# A nanobody against a BrnT family toxin

The target, a bacterial BrnT family toxin: MEFEWDKKKAKINEKKHRVSFHEAGTVFGDPLALTFNDPDNSINEFRLITFGLSRLGKKLIVSHTMRGEKTRIISARLMTKYEVKIYEEN

The starting nanobody, numbered sequentially along its chain: QVQLQESGGGLVQAGGSLRLTCALSERTRGSIWLGWFRQPPGKEREFVASLNLISGSTHYTDSVKGRFTISRDNAENTLYLQMNSLKTEDTAVYYCAAEKPRRAGSGGPEYYWGQGTQVTVSS

This is the structural model for those sequences.
Amino acid sequence: MEFEWDKKKAKINEKKHRVSFHEAGTVFGDPLALTFNDPDNSINEFRLITFGLSRLGKKLIVSHTMRGEKTRIISARLMTKYEVKIYEEN
Amino acid sequence: QVQLQESGGGLVQAGGSLRLTCALSERTRGSIWLGWFRQPPGKEREFVASLNLISGSTHYTDSVKGRFTISRDNAENTLYLQMNSLKTEDTAVYYCAAEKPRRAGSGGPEYYWGQGTQVTVSS
């Protein structure tokens, strides 16, 4: 799986959430990862939300979309308590 | 299996109100999206309203904005649709739905559906 992202957004995300997009990409190696449509998608956007464990063992929610065969990472953060329950109970 | 059960439909005069209820099963706890759809006579099922369970934000189709309100009671595990200022064009079978999560790379979205409840608005 190949990844891409906006470098400025990645820096802002890392400063705000303490999660690099490099680490966020490792979530897609979690065999228990869960993917939903982003419930707030705009008419011209097909954003997805993936819940999973990073390689560092962090429980992350990653916003992403498909760009050809690449996965474009949009944002990443730690799961809330509610989101952890979604991940662990599915 | 997940079971969704709508109730609260019926016959009402134009300008009136109804409140639809959707009983959710315990398995809907894994959903991040809940919604209402409707199927008018002779037409395809269409989106009405949705609730983002993570953010709490709502979305409505244009024809119902300002008249319908989607909400959830977590304690009762129940989804509601409050329908005010009803019009004859709101006549339809109303369905509740919950998004089913998918493992990475699965096809398009899957939904759990209820059986539907009839709403008839007379002039």

Every structure and effect described here is a computed prediction, and none has been confirmed by experiment.

## CDR3 and the target strand

The first variant changes the nanobody with S31M, S57K and R102L. S31 grazes target Y82, and S57 hydrogen bonds to target D40. R102 lies against target T35, pairs with it backbone to backbone, and hydrogen bonds to N37.

Predicted affinity falls sharply, and the starting design remains the incumbent, the best so far. The model finds no reliable binding arrangement. Leucine cannot make arginine's side-chain hydrogen bonds, which may matter, but any of the changes could be responsible.

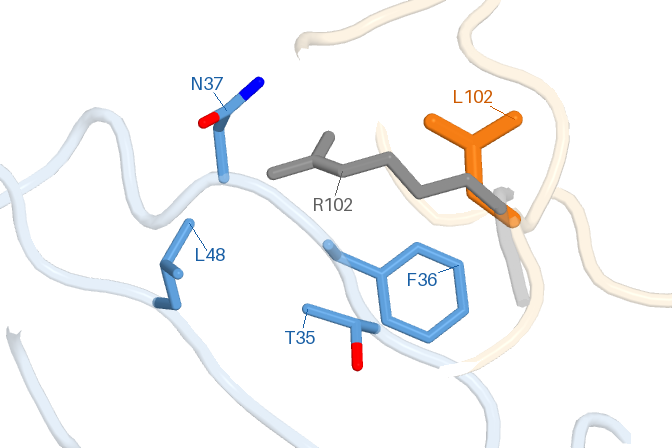
R102L near target T35, F36 and N37, with the old side chain gray, the new one orange and target residues blue. Dashes in these pictures mark polar contacts in a single prediction; only those that persist from model to model count as bonds in the text.

Next come I32G, R102S and R103L. In CDR1, I32 rests on target F36, P39 and I86. R102 holds the target strand at T35 and N37, while R103 leans on target L34 and hydrogen bonds to the backbone of L32.

The result is a large fall in predicted affinity, with no credible complex. The variant removes a hydrophobic side chain and both arginines at once, so their contributions cannot be separated.

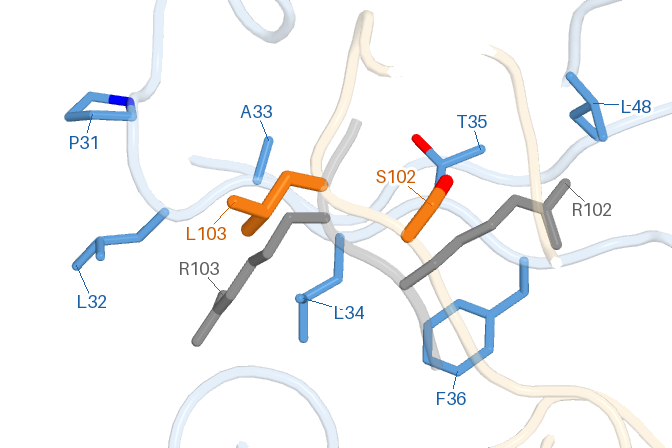
R102S and R103L beside target residues P31 through F36.

The third variant combines E99D, A104F and P109Q, all in CDR3. E99 contacts target F36 and N37 and hydrogen bonds to the N37 backbone. A104 only brushes target A33, and P109 only brushes N37.

Predicted affinity rises greatly, and this variant becomes the incumbent. F104 settles against target M1, F28, T35, H64 and M66. D99 keeps the F36 contact but lets go of N37, whose backbone now bonds to Q109. Elsewhere, nanobody R29 gains a salt bridge to target E89, while R103 leaves L34 and moves its hydrogen bond to the P31 backbone. Burying an aromatic ring in a largely nonpolar patch is a plausible source of the gain, though the credit belongs to the changes as a set.

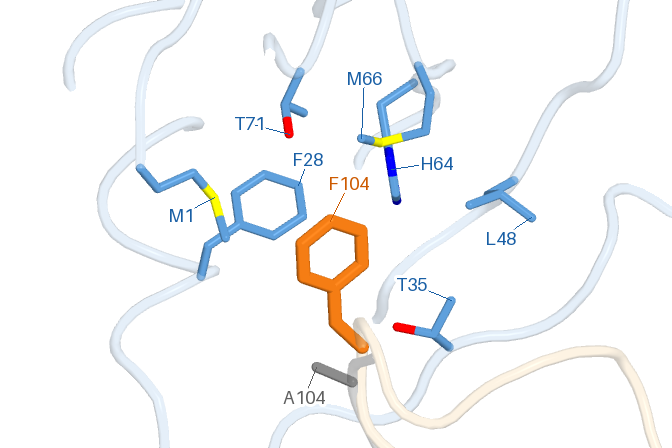
A104F among target M1, F28, T35, H64 and M66.

P101L alters a CDR3 proline that lies against target L34 and F36. Predicted affinity falls steeply, and the complex can no longer be modelled with confidence. Leucine suits these neighbors chemically, so the likelier problem is its bulk, right beside the backbone pairing made by R102.

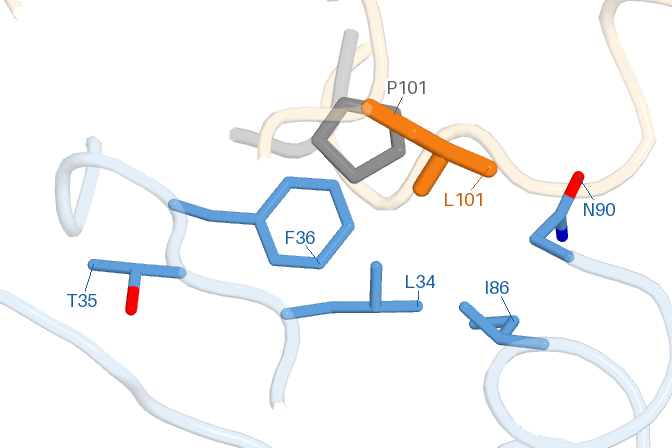
P101L next to target L34, T35 and F36.

## The nonpolar patches at F36 and F28

I32R acts on the isoleucine that, in the incumbent, nestles against target F36, P39 and I49. This change alone makes predicted affinity fall a long way, and no dependable pose emerges. A long, charged side chain is probably costly to bury among hydrophobic groups that offer it no partner.

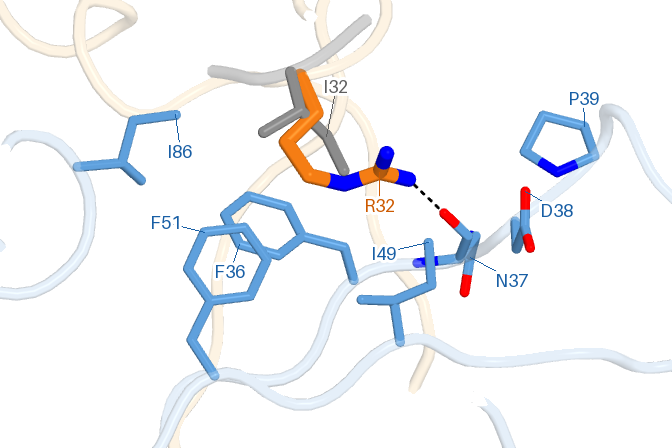
I32R facing target F36, P39 and I49.

Another variant brings together G30N, R103G and F104Y. G30 makes marginal contact with target F36, I86 and N90, R103 bonds to the target P31 backbone, and F104 occupies the patch around M1, F28 and H64.

Predicted affinity falls, and the incumbent stays. Neither G103 nor Y104 keeps a stable hold on the target, and the R29 salt bridge disappears. New contacts from N30 to target I86, I32 to F51 and R102 to F36 do not compensate. The tyrosine hydroxyl may fit the patch poorly, or glycine may loosen the loop that presents the ring.

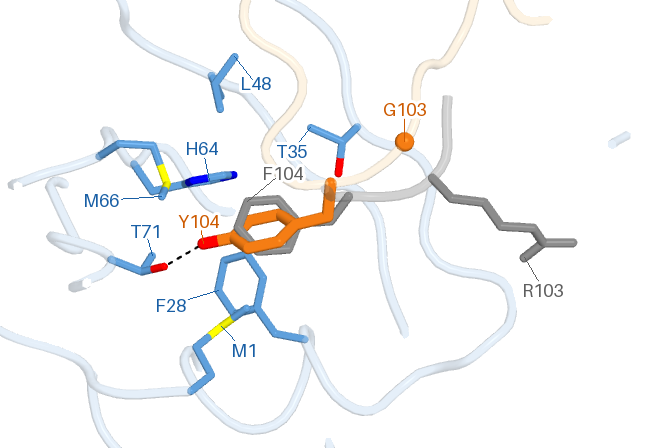
F104Y and R103G, with target M1, F28, T35 and H64.

## CDR2 and the loop at D40

N52S, L53G and Y111S each shrink a side chain. N52 sits on target P39 and hydrogen bonds to D40, whereas L53 and Y111 just skim target Y82 and N37, respectively.

A large fall in predicted affinity follows, and the nanobody's placement becomes uncertain. Serine may be too short to reach D40, and the other changes could remove support from the binding loops.

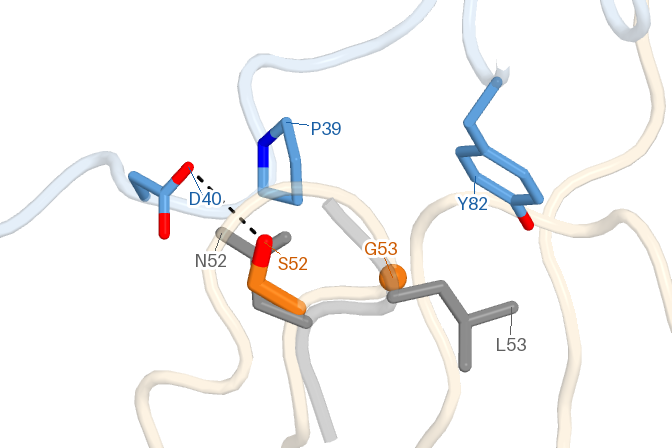
N52S and L53G near target P39, D40 and Y82.

N52D changes the same asparagine on its own, giving the partner of target P39 and D40 a negative charge at nearly the same size. Predicted affinity falls.

D52 still lies on P39, but the hydrogen bond to D40 gives way to a close approach of like charges. There are also shifts elsewhere: nanobody I54 reaches target Y82, R103 moves from P31 to L32, and F104 no longer rests on T35. The simplest inference is that D40 favors a hydrogen bond donor within reach and repels another carboxylate.

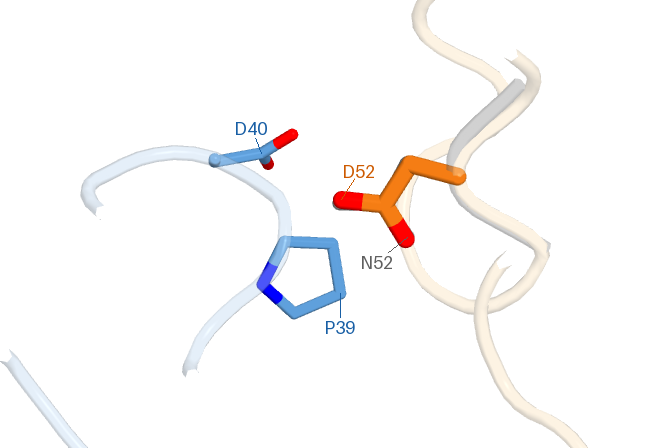
N52D beside target P39 and D40.

## The rim of the site and the target helix

K100E reverses the charge of a CDR3 residue that has only slight contact with target T35 and F36. Predicted affinity falls heavily.

E100 is just as peripheral, although the salt bridge from nanobody R29 to target E89 is lost. The local contacts do not explain so large an effect. The lysine may help shape CDR3, or its charge may complement acidic target residues at a distance.

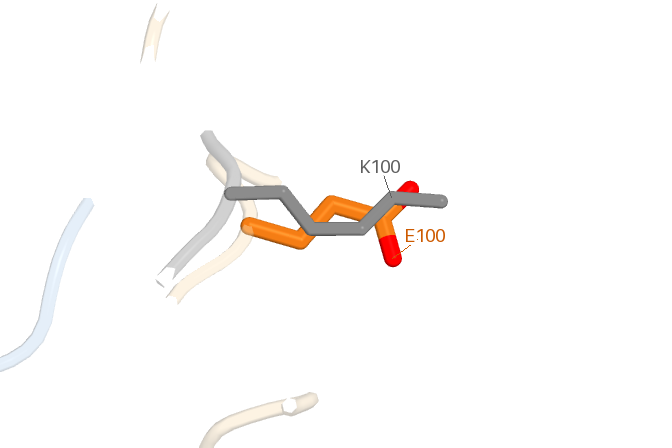
K100E, with no target residue close enough to be drawn.

I54L rearranges the branching of a CDR2 side chain that lies against E83 in a target helix. Predicted affinity rises, and the change is carried into a new incumbent.

L54 touches target Y82 as well as E83, while F104 gives up its packing against T35. Leucine branches farther from the backbone than isoleucine, which probably lets a side chain of the same volume fit the helix surface better.

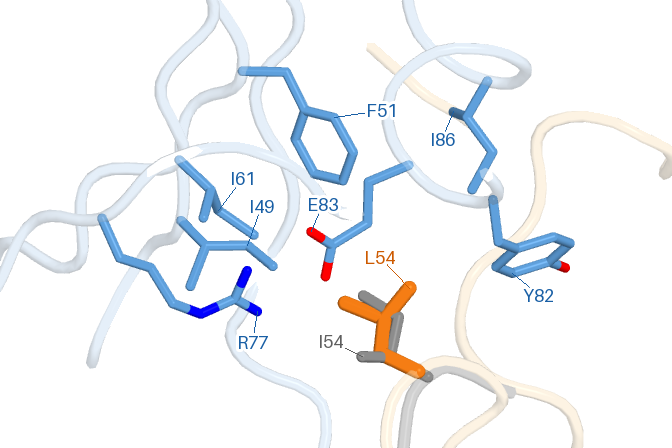
I54L against target Y82, E83 and I86.

S57A removes the hydroxyl from a serine that by now makes only glancing contact with target D40. Predicted affinity is essentially unchanged, so the incumbent keeps its serine. Alanine grazes D40 in the same way, suggesting that the hydrogen bond seen in the starting design is not needed here.

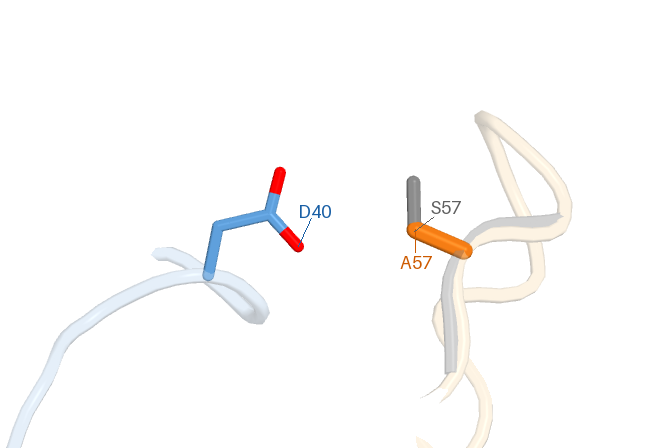
S57A near target D40.

## CDR1 and the reach of CDR3

S31P, K100S and F104M come next. S31 lies at the fringe of target Y82 and I86, and K100 at the fringe of T35 and F36. F104 contacts target M1, F28 and H64, and its backbone hydrogen bonds to T35.

For this variant, predicted affinity falls markedly. P31 and S100 of the nanobody remain peripheral. M104 leaves the phenylalanine's patch, resting instead on target P31 and pairing with the A33 backbone. A flexible methionine may fill that patch less well than a flat ring, but the lysine at 100 is also gone, and replacing it has already proved costly in the model.

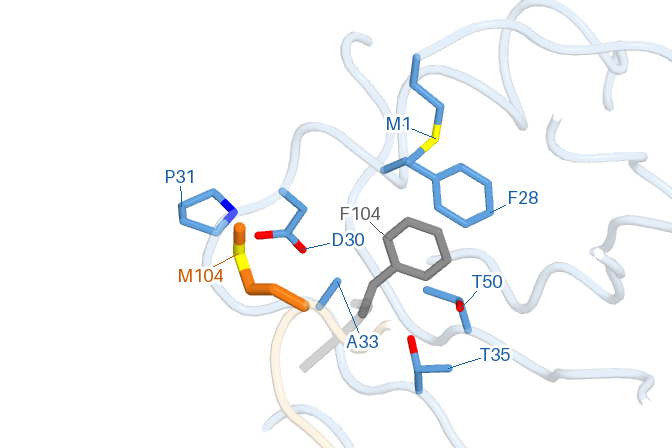
F104M with target M1, F28, P31, A33 and T35.

The variant with I32L, F104P and Q109S touches three separate footholds: I32 on target F36, P39 and I49, F104 in the patch around F28, and Q109 on N37 and its backbone.

Predicted affinity falls by a wide margin. Nanobody L32 keeps F36 but trades P39 and I49 for F51 and I86. P104 sits on target P31 and A33, and S109 has no lasting contact. R103 gains target L34 and a bond to the N90 backbone. Vacating the F28 patch and releasing N37 are both plausible causes, so this says little about leucine at 32 by itself.

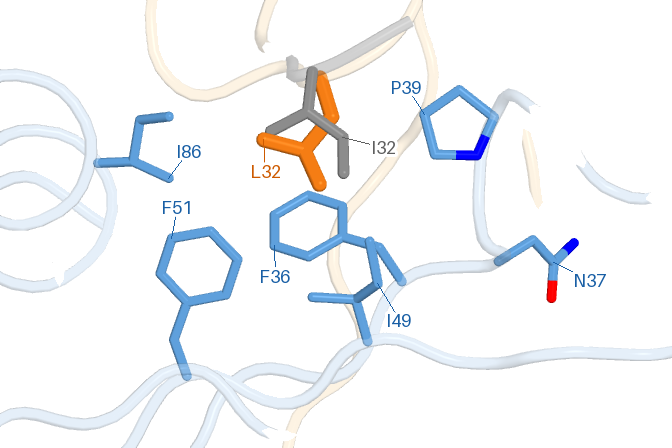
I32L among target F36, P39, I49, F51 and I86.

L53E, Q109L and Y111Q are tried together. Q109 rests on target N37 and bonds to its backbone, while L53 and Y111 have only light contact with target Y82 and N37, respectively.

Again predicted affinity falls far, and the nanobody shifts on the target. E53 stays marginal, and L109 and Q111 make no persistent contact. R102 loses its backbone pairing with target T35, D99 leaves F36, and L54 moves from Y82 to F36. S31 gains a backbone hydrogen bond to target Y82, and N52 leans on D40. Leucine cannot replace the glutamine's side-chain hydrogen bonding, which may help unseat CDR3, though no change is isolated.

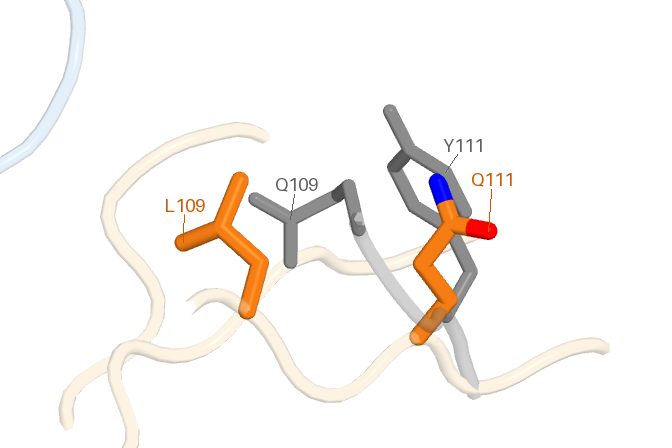
Q109L and Y111Q, with the old nanobody laid onto the new pose and no target residue close enough to be drawn.

## Side chains facing the helix and strand

L54F puts an aromatic ring where leucine meets target Y82 and E83. Predicted affinity falls drastically, leaving no trustworthy pose. Since isoleucine and leucine are both accommodated, the space probably suits a medium aliphatic group and is too tight for a rigid ring.

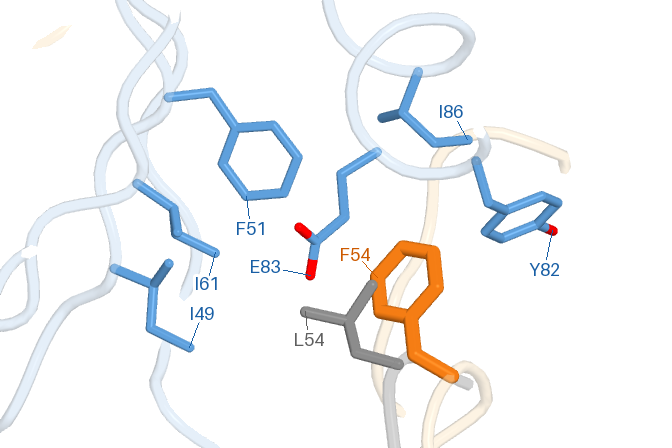
L54F facing target Y82, E83 and I86.

P101A returns to the proline on target L34 and F36. Predicted affinity holds about level, and the incumbent is retained. Alanine keeps both contacts. Set beside P101L, this suggests that small size matters more here than the proline ring.

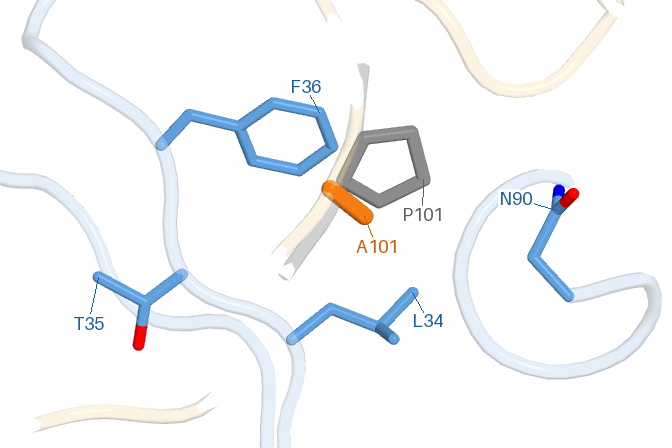
P101A beside target L34 and F36.

I32R is now joined by R102L and Y111W. I32 lies on target F36, P39 and I49, R102 grips T35 and N37, and Y111 brushes N37.

Predicted affinity falls severely, and the model cannot settle on a complex. I32R had a similar effect alone in an earlier incumbent and may be sufficient here, so little can be learned about its companions.

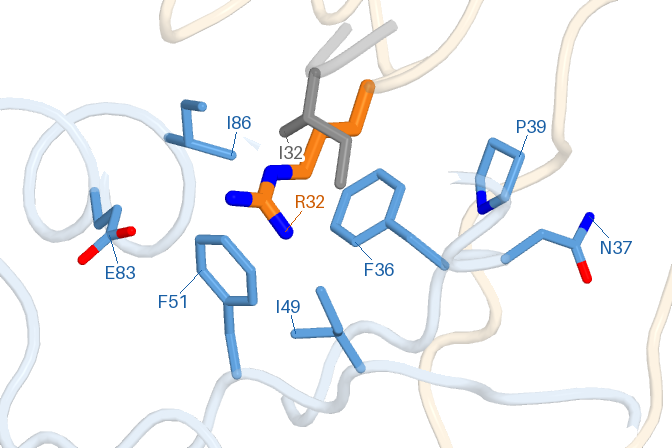
I32R near target F36, P39, I49 and F51.

L53P replaces a CDR2 leucine that scarcely reaches target Y82. The fall in predicted affinity is large, and no convincing pose remains. So small a contact cannot account for it. Every variant that replaces L53 fares poorly, so the leucine may support the loop carrying N52 and L54, which proline could also distort.

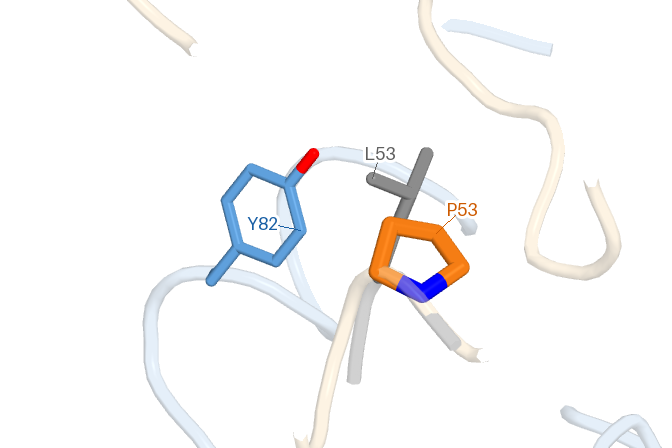
L53P near target Y82.

## What the target wants

The best design carries E99D, A104F, P109Q and I54L. Its predicted affinity is far above that of the start, and its interface is modelled with confidence.

Its sequence: QVQLQESGGGLVQAGGSLRLTCALSERTRGSIWLGWFRQPPGKEREFVASLNLLSGSTHYTDSVKGRFTISRDNAENTLYLQMNSLKTEDTAVYYCAADKPRRFGSGGQEYYWGQGTQVTVSS

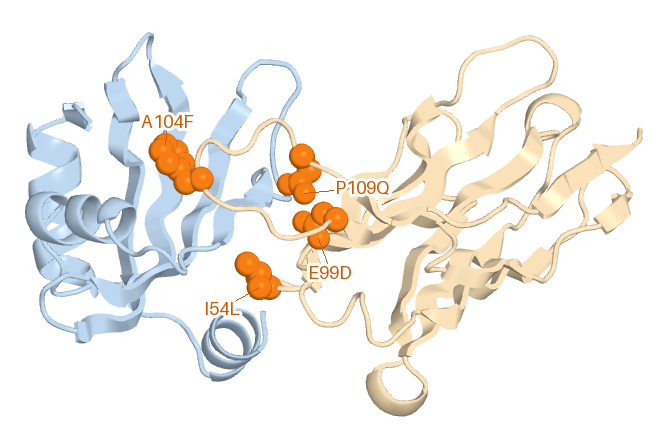
The whole final complex, with the target pale blue, the nanobody pale orange and side chains that differ from the start as orange spheres.

The predictions favor a CDR3 that follows the target strand from L34 to N37. It has a small residue, proline or alanine, at 101, and an arginine at 102 that pairs with the T35 backbone and bonds to N37. R103 bonds to the backbone of target L32 and A33. Phenylalanine at 104 reaches target M1, F28 and H64, with D99 on F36 and Q109 on N37, although these three were only ever introduced together.

In the other loops, the predictions favor hydrophobic side chains, I32 on target F36, P39 and I49 and W33 on P39. Target D40 takes hydrogen bonds from N52 and H59, while position 57 accepts serine or alanine. Leucine is the preferred residue tried at 54, against target Y82 and E83.

The predictions argue against arginine at 32, a negative charge at 52 or 100, and extra bulk at 54 or 101. They also favor keeping L53 and K100, which hardly touch the target yet may help hold the binding loops in place.